Designing a minibinder against ComFB

The binder covered a mostly helical surface of competence protein ComFB from Bacillaceae, where aliphatic and aromatic side chains lay among charged and polar ones. Every structure and binding effect described here was predicted by computation, not measured.

Target sequence: MTVFNMMEILAKEILDRHWDHLGMPCSCATCRNDVLALLLNALPPRYVSTEKGQMFVKAAALNEQFRVDLLQELYRAARAVAARPSHPLAGENGA

Starting sequence of the 94-residue minibinder: SKRREFRRLMRELVRLARRRGPDDPEFRRKAREFSRVFEELLEADRSNARFLASQMMDLQEEMDRIAARNPRWRRIVRRFFGRHMARIMSVLNQ

A model of the two together, with the target as the first chain:
Amino acid sequence: MTVFNMMEILAKEILDRHWDHLGMPCSCATCRNDVLALLLNALPPRYVSTEKGQMFVKAAALNEQFRVDLLQELYRAARAVAARPSHPLAGENGA
Amino acid sequence: SKRREFRRLMRELVRLARRRGPDDPEFRRKAREFSRVFEELLEADRSNARFLASQMMDLQEEMDRIAARNPRWRRIVRRFFGRHMARIMSVLNQ
Repeated sequence: MTVFNMMEILAKEILDRHWDHLGMPCSCATCRNDVLALLLNALPPRYVSTEKGQMFVKAAALNEQFRVDLLQELYRAARAVAARPSHPLAGENGA
Repeated sequence: SKRREFRRLMRELVRLARRRGPDDPEFRRKAREFSRVFEELLEADRSNARFLASQMMDLQEEMDRIAARNPRWRRIVRRFFGRHMARIMSVLNQ
């Protein structure tokens, strides 16, 4: 039996669903991981240890306000990464 | 209410998207009407930004299904959704 943060699953799901709409200047794995990391660090953790605990958190996540809160934090994280990328953008080296 | 009118416009826009191409004049006219009511809601009350975010998430799900069946929709959906979400987030993230 393990304990893990259910928010990792929820954050990955919303990131995957919305990635193409975030307006990111780069789609590389580094930028994607940077967005996910910022998002997770902005979210209160929801530790679970059982399948029933997981189902409880998933049911709570259907709440409209929670979904919007999660989306808002995703966009905040995306803008932060876009403003300070961890690597040079592709167009800067093509000349 | 204005929110109810917006939901009706959303349903009509999806219906047109299913039956028409992205360059269809009726679809484009409805998309402009959708965008006008969207801005009216945002300007009327800050709380409408959260309502619109929820509605745009639902709209994204519907339009992604259409784009999966017809790839010509993909760029239009990305631009349309991105523009409106950026507007919402500018209000929410002040």

Each round introduced one or more mutations into the running best, initially the starting design, and compared the variant with it. Mutations were carried forward only when the variant became the new running best.

Round 1. The mutation R78H left predicted affinity about the same. Arg78, in binder helix 4, had only grazed the target's Asp20 and His21, whereas histidine rested against both and hydrogen-bonded to the Asp20 backbone. The added contacts brought no clear benefit, perhaps because the new bond merely replaced one to water. Arg78 was retained.

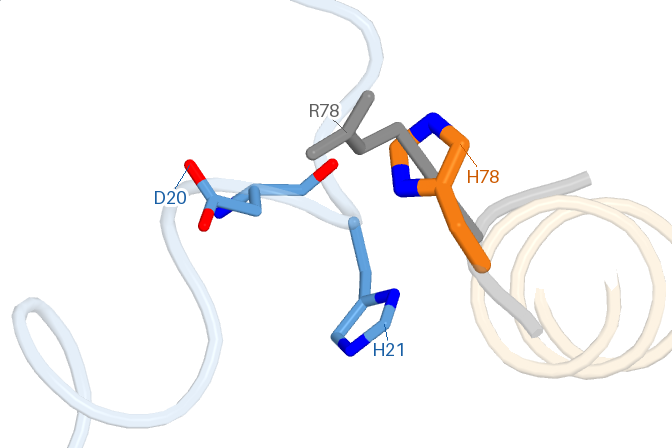
R78H beside target Asp20 and His21, with the old side chain in gray, the new one in orange and target residues in blue. Only one of the repeated predictions is pictured each time, with dashes for its possible hydrogen bonds; the text follows the consensus of the predictions, so the two can differ.

Round 2. With M57F, predicted affinity decreased sharply. Met57, in binder helix 3, had fitted against the target's His18, Arg67 and Leu71. The variant could not be placed reliably on the target and was discarded. A flexible methionine can bend to suit its neighbors, and the rigid, wider ring may not have fitted the same space.

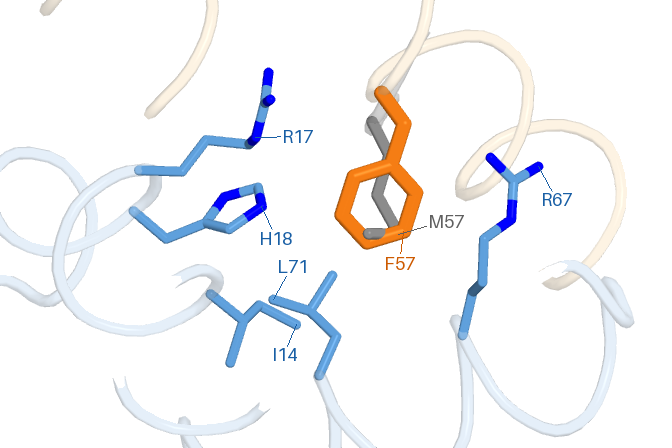
M57F with target Ile14, Arg17, His18, Arg67 and Leu71.

Round 3. D64L decreased predicted affinity. Asp64 of binder helix 3 had lightly touched the target's His21, and leucine found no lasting partner. Nearby, the binder's Gln60 lost its hydrogen bonds to target His18 and the Arg17 backbone, along with its packing against His21. The cost may therefore have been indirect, and Asp64 stayed.

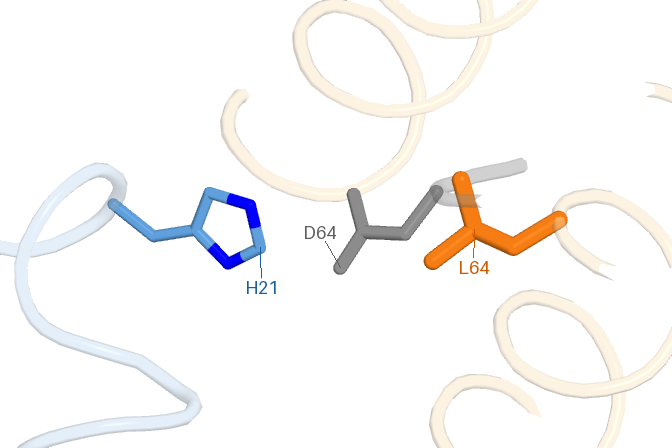
D64L near target His21.

Round 4. R50K and F81T were made together, and predicted affinity decreased. Arg50 of binder helix 3 had hydrogen-bonded to the side chain and backbone of target Gln65, lain against Val68 and formed a salt bridge with Asp69. Lysine, lacking the broad guanidinium group, only brushed these residues. In helix 4, Thr81 replaced the phenyl ring's packing against target His21 with a hydrogen bond. The binder's Arg78 also gained contact with target Asp20, while its Gln60 lost the bond to the target's Arg17 backbone. Loss of the Arg50 network was a plausible cause, but neither mutation was tested alone. Both were dropped.

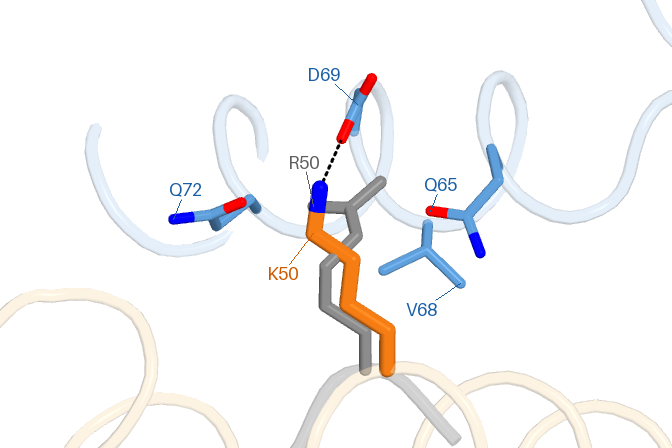
R50K with target Gln65, Val68, Asp69 and Gln72.

Round 5. After E61V, predicted affinity was essentially unchanged. Glu61 of binder helix 3 had scarcely reached target Arg67, and valine made an equally faint contact with target Arg17. The binder's Asn93 gained packing against target Arg76, to no evident effect. Position 61 appeared to contribute little, and glutamate remained.

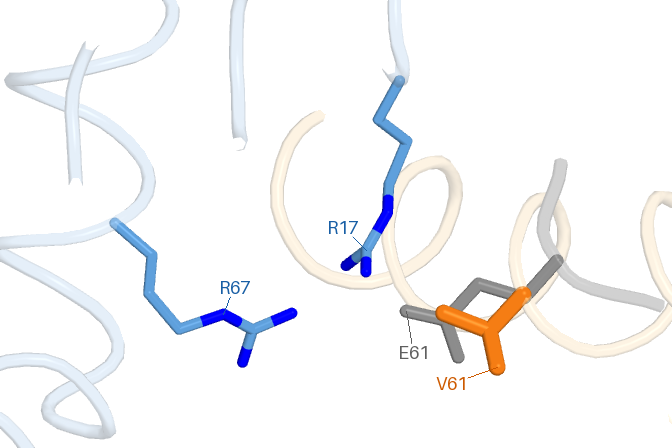
E61V with target Arg17 and Arg67.

Round 6. F81H made no appreciable difference to predicted affinity. At this position in binder helix 4, histidine lay against the target's His21 just as phenylalanine had. Either flat ring apparently served, despite their difference in polarity, so the starting design remained the running best.

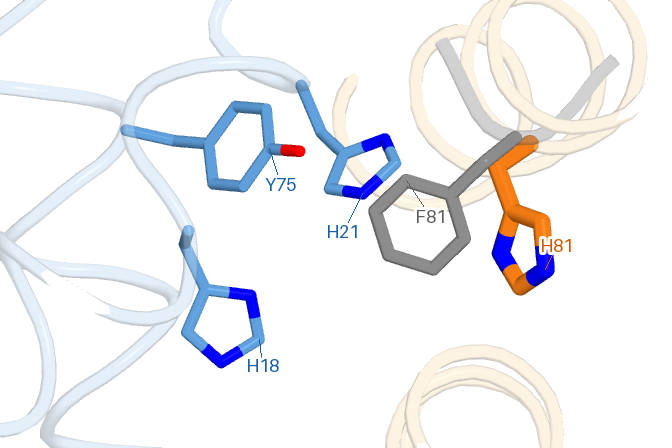
F81H with target His18, His21 and Tyr75.

Round 7. L92N caused a large decrease in predicted affinity. Leu92, at the end of binder helix 4, had packed against target Gln72 and hydrogen-bonded to it through the backbone. No trustworthy complex emerged for the variant, which was set aside. Because asparagine has the same backbone groups, the likelier cause was the loss of leucine's nonpolar side chain.

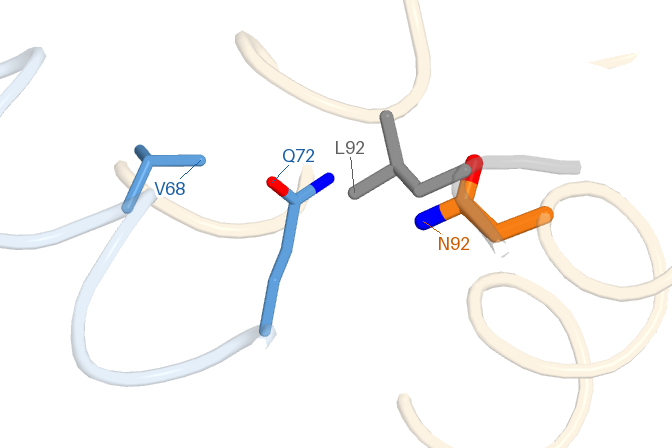
L92N with target Val68 and Gln72.

Round 8. The charge reversal R50E decreased predicted affinity steeply. The binder's Arg50 had engaged target Gln65, Val68 and Asp69, but the variant's placement was too uncertain to assign contacts. Glutamate could not donate arginine's hydrogen bonds and would probably repel Asp69. Arg50 was kept, and round 4 had already hinted that positive charge alone might not replace it.

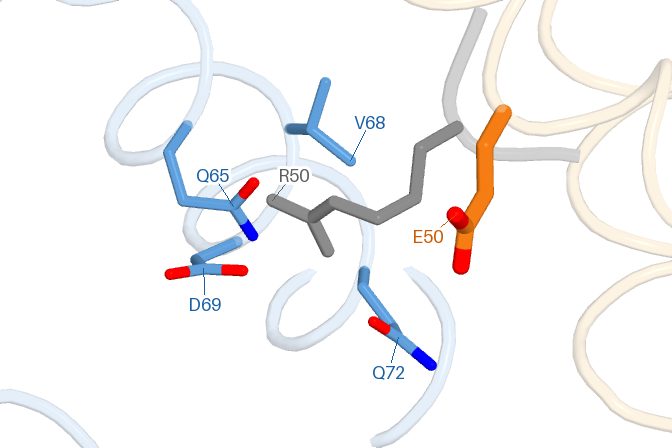
R50E with target Gln65, Val68, Asp69 and Gln72.

Round 9. With E61I, predicted affinity held roughly steady. Like valine before it, isoleucine exchanged a glancing contact with target Arg67 for one with target Arg17. The slightly larger nonpolar side chain seemed to find nothing substantial to cover, and the mutation was not carried forward.

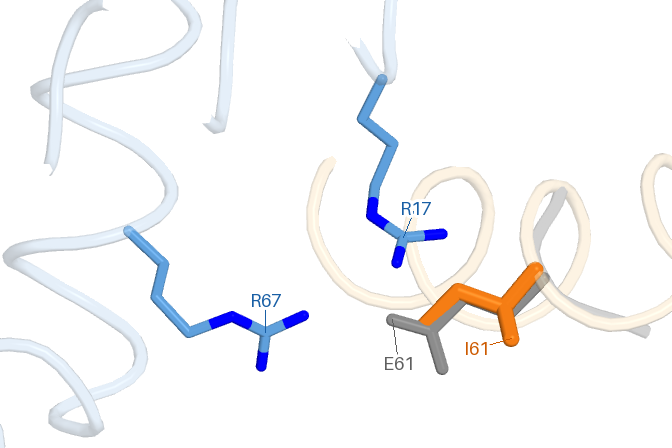
E61I with target Arg17 and Arg67.

Round 10. The pair A53Q and F81K greatly decreased predicted affinity. Ala53 of binder helix 3 had sat against target Val68, and Phe81 of helix 4 against target His21. The variant had no dependable binding geometry and was rejected. Glutamine may have crowded a close approach, or lysine may have been a poor substitute for a ring, but the effects could not be separated.

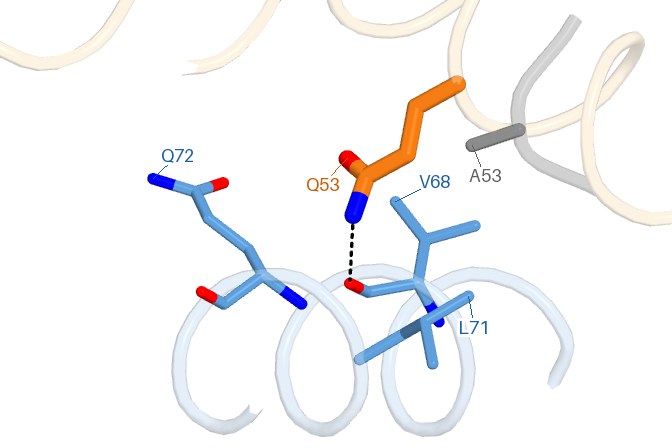
A53Q with target Val68, Leu71 and Gln72.

Round 11. M85F increased predicted affinity. Met85 of binder helix 4 had touched the target's Leu71 and Tyr75. Phenylalanine preserved these contacts and also reached target His18, which the binder's Met57 ceased to contact. The broad ring probably filled this largely nonpolar patch more completely, in contrast to the same substitution at position 57. The variant became the running best.

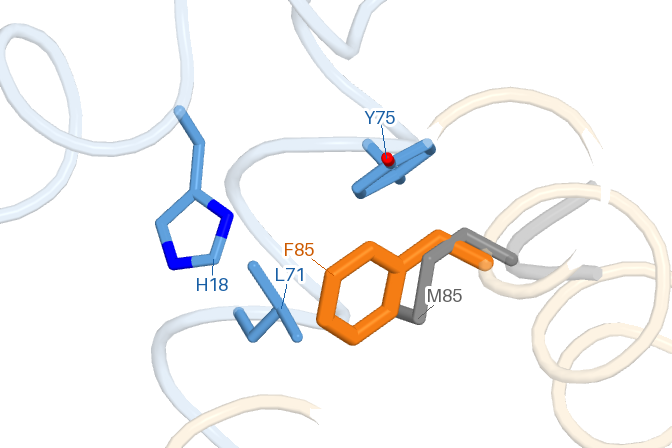
M85F with target His18, Leu71 and Tyr75.

Round 12. When S54D was introduced, predicted affinity decreased. Ser54 of binder helix 3 had hydrogen-bonded to target Glu64. Aspartate gained a salt bridge with target Arg67 but pressed its negative charge close to Glu64. The binder shifted, losing the hydrogen bonds from its Gln60 to target His21 and from its Asn93 to target Arg76. Repulsion and displacement seemingly outweighed the new ion pair, so serine stayed.

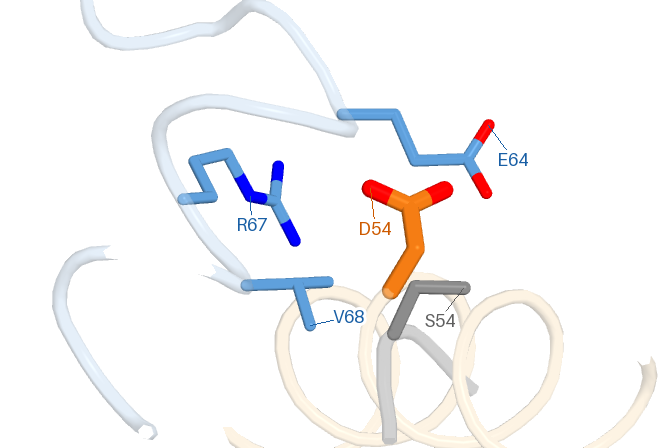
S54D with target Glu64, Arg67 and Val68.

Round 13. N93L brought an increase in predicted affinity. Asn93, in the loop after binder helix 4, had hydrogen-bonded to target Gln72 and Arg76. Leucine instead nestled among Gln72, Tyr75, Arg76 and Arg79, and the binder's Arg50 gained a hydrogen bond to target Gln72. Long polar side chains have hydrocarbon stems, which here probably joined the tyrosine ring in forming a seat for leucine. N93L was carried forward with M85F.

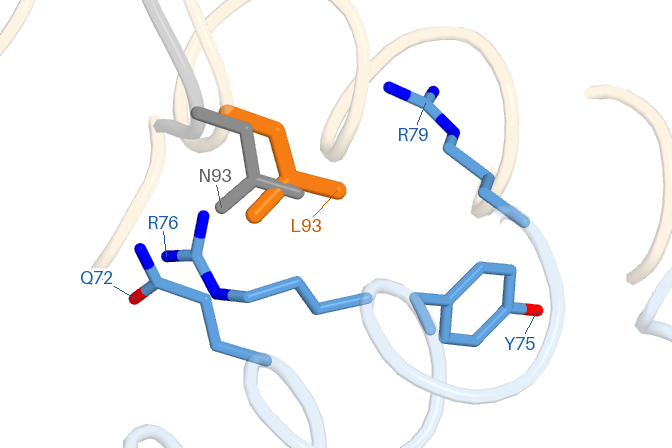
N93L with target Gln72, Tyr75, Arg76 and Arg79.

Round 14. D64E left predicted affinity much as it was. In the running best, the binder's Asp64 now formed a salt bridge with target Arg17, and glutamate formed the same pair. The flexible arginine could presumably accommodate either length of acid. Aspartate was retained.

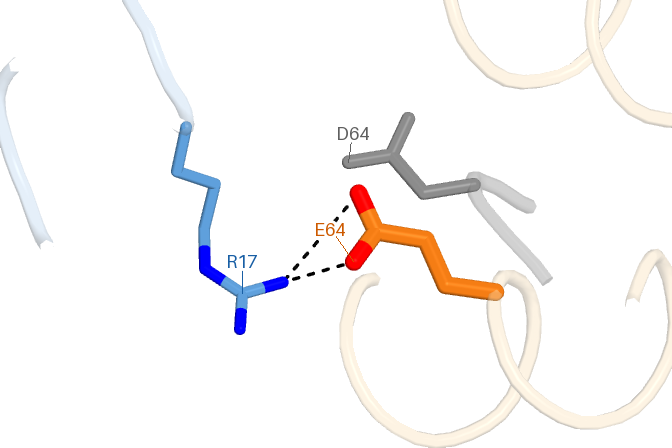
D64E near target Arg17.

Round 15. Q60A and G82E, introduced together, increased predicted affinity. Gln60 of binder helix 3 had packed against target Arg17 and hydrogen-bonded to its backbone and to His18 and His21, while alanine merely skimmed His21. In helix 4, Gly82 had hardly reached target His21, but glutamate lay against both His21 and the loop residue Gly23. The binder's Phe85 also gained contact with His21, and the salt bridge to target Arg17 passed from binder Asp64 to Glu61. Better packing, or a steadier helix without glycine, may have outweighed the lost bonds, although neither mutation could be credited alone. Both entered the running best.

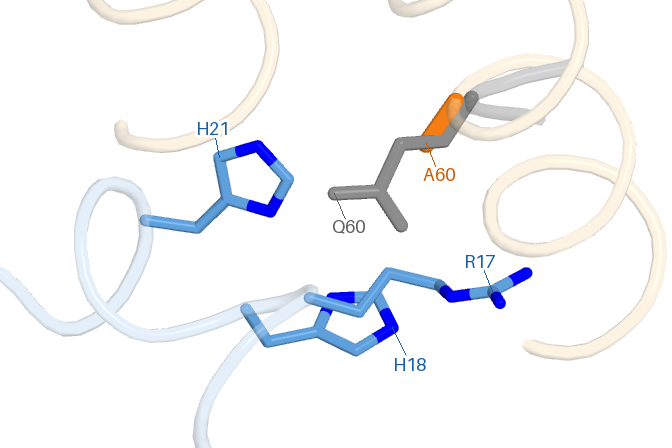
Q60A with target Arg17, His18 and His21.

Round 16. With M89V, predicted affinity decreased. Met89 of binder helix 4 had spanned target Leu71, Gln72 and Tyr75. Valine reached only Tyr75, and the binder's Leu93 lost its own contact with that ring. The short, branched side chain probably left the patch underfilled, and methionine was kept.

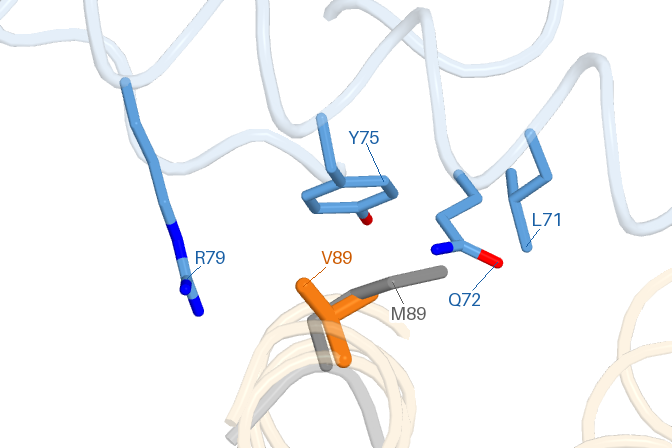
M89V with target Leu71, Gln72, Tyr75 and Arg79.

Round 17. E61D had little effect on predicted affinity. The binder's Glu61 by then lay against target Arg17 and formed salt bridges with Arg17 and Arg67, whereas the shorter aspartate only just reached them. Losing these bridges at no clear cost suggested that they contributed little, in keeping with the earlier tolerance of valine and isoleucine. The running best stood.

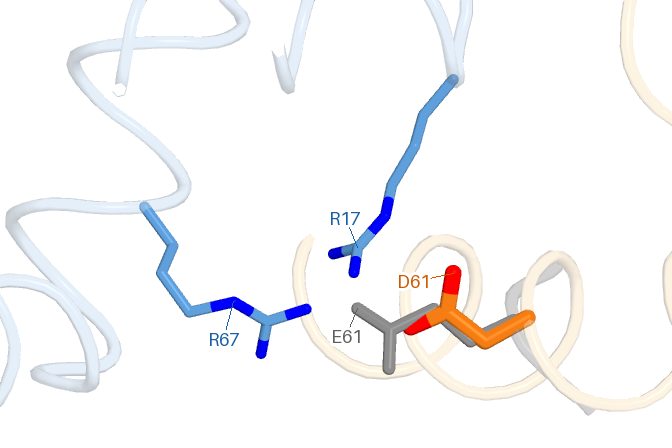
E61D with target Arg17 and Arg67.

Round 18. L93W produced a steep decrease in predicted affinity. Tryptophan maintained leucine's contacts with target Tyr75, Arg76 and Arg79 but lost the one with Gln72. That change alone hardly explained so large an effect, though the bulky indole may have fitted poorly where leucine sat. The binder kept Leu93.

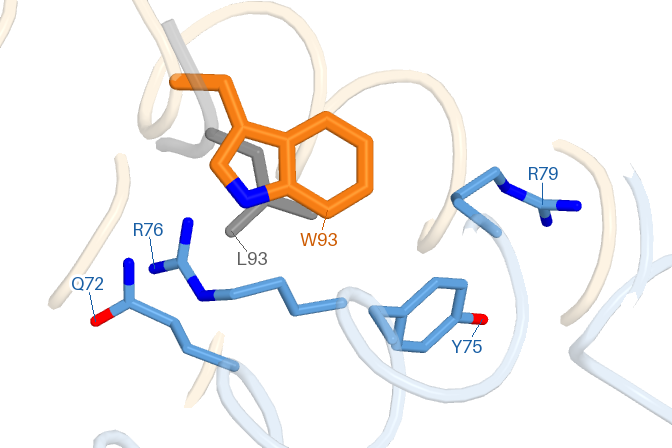
L93W with target Gln72, Tyr75, Arg76 and Arg79.

Round 19. Following L92H, predicted affinity decreased greatly. Histidine preserved leucine's packing against target Gln72 and added a hydrogen bond to it, and the binder's Met57 regained contact with target His18. However, binder Arg50 lost hydrogen bonds to the side chains of target Gln65 and Gln72, and binder Glu61 lost its salt bridge with target Arg67. Together with L92N, this suggested that polar side chains suited position 92 poorly, perhaps because they unsettled the neighboring network. The mutation was discarded.

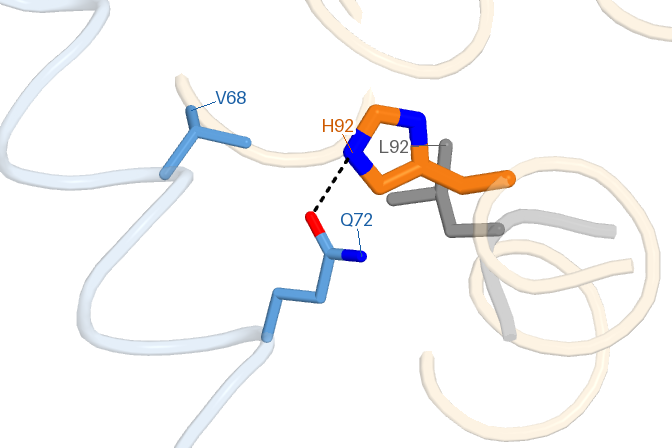
L92H with target Val68 and Gln72.

The best design overall emerged in round 15 and carried Q60A, G82E, M85F and N93L. Its predicted affinity was far higher than that of the starting design, and its interface was modelled with confidence.

Final sequence: SKRREFRRLMRELVRLARRRGPDDPEFRRKAREFSRVFEELLEADRSNARFLASQMMDLAEEMDRIAARNPRWRRIVRRFFERHFARIMSVLLQ

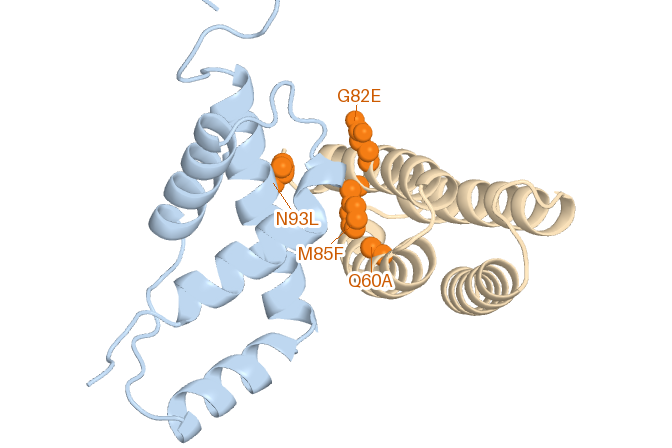
The whole final complex, with the target in pale blue, the binder in pale orange and the side chains that differ from the start as orange spheres.

Against this target, the predictions favored well-fitted nonpolar side chains over the patch around its Leu71, Gln72 and Tyr75. The binder covered it with flexible methionines at positions 57 and 89, a phenylalanine at 85 that also reached target His18 and His21, and leucines at 92 and 93. The preferred polar contacts came from arginine at 50, which engaged target Gln65, Asp69 and Gln72, and a small, neutral hydrogen-bonding residue at 54, facing target Glu64. Alanine at 60 and glutamate at 82 were favored as a pair. The binder's Ala53 sat against target Val68 and its Asp58 paired with target Arg67, but the former was never changed alone and the latter never changed at all.

The predictions disfavored bulky rings at binder positions 57 and 93, a short side chain at 89, polar replacements at 92, and acids at 50 or 54, opposite the target's own acids. Position 64 accepted either acid but fared worse with leucine, while 61 tolerated every substitution tried, and 78 and 81 each accepted histidine. An added hydrogen bond or salt bridge was no guarantee of higher predicted affinity, which appeared to depend more on matching side-chain size to each site while preserving the Arg50 network.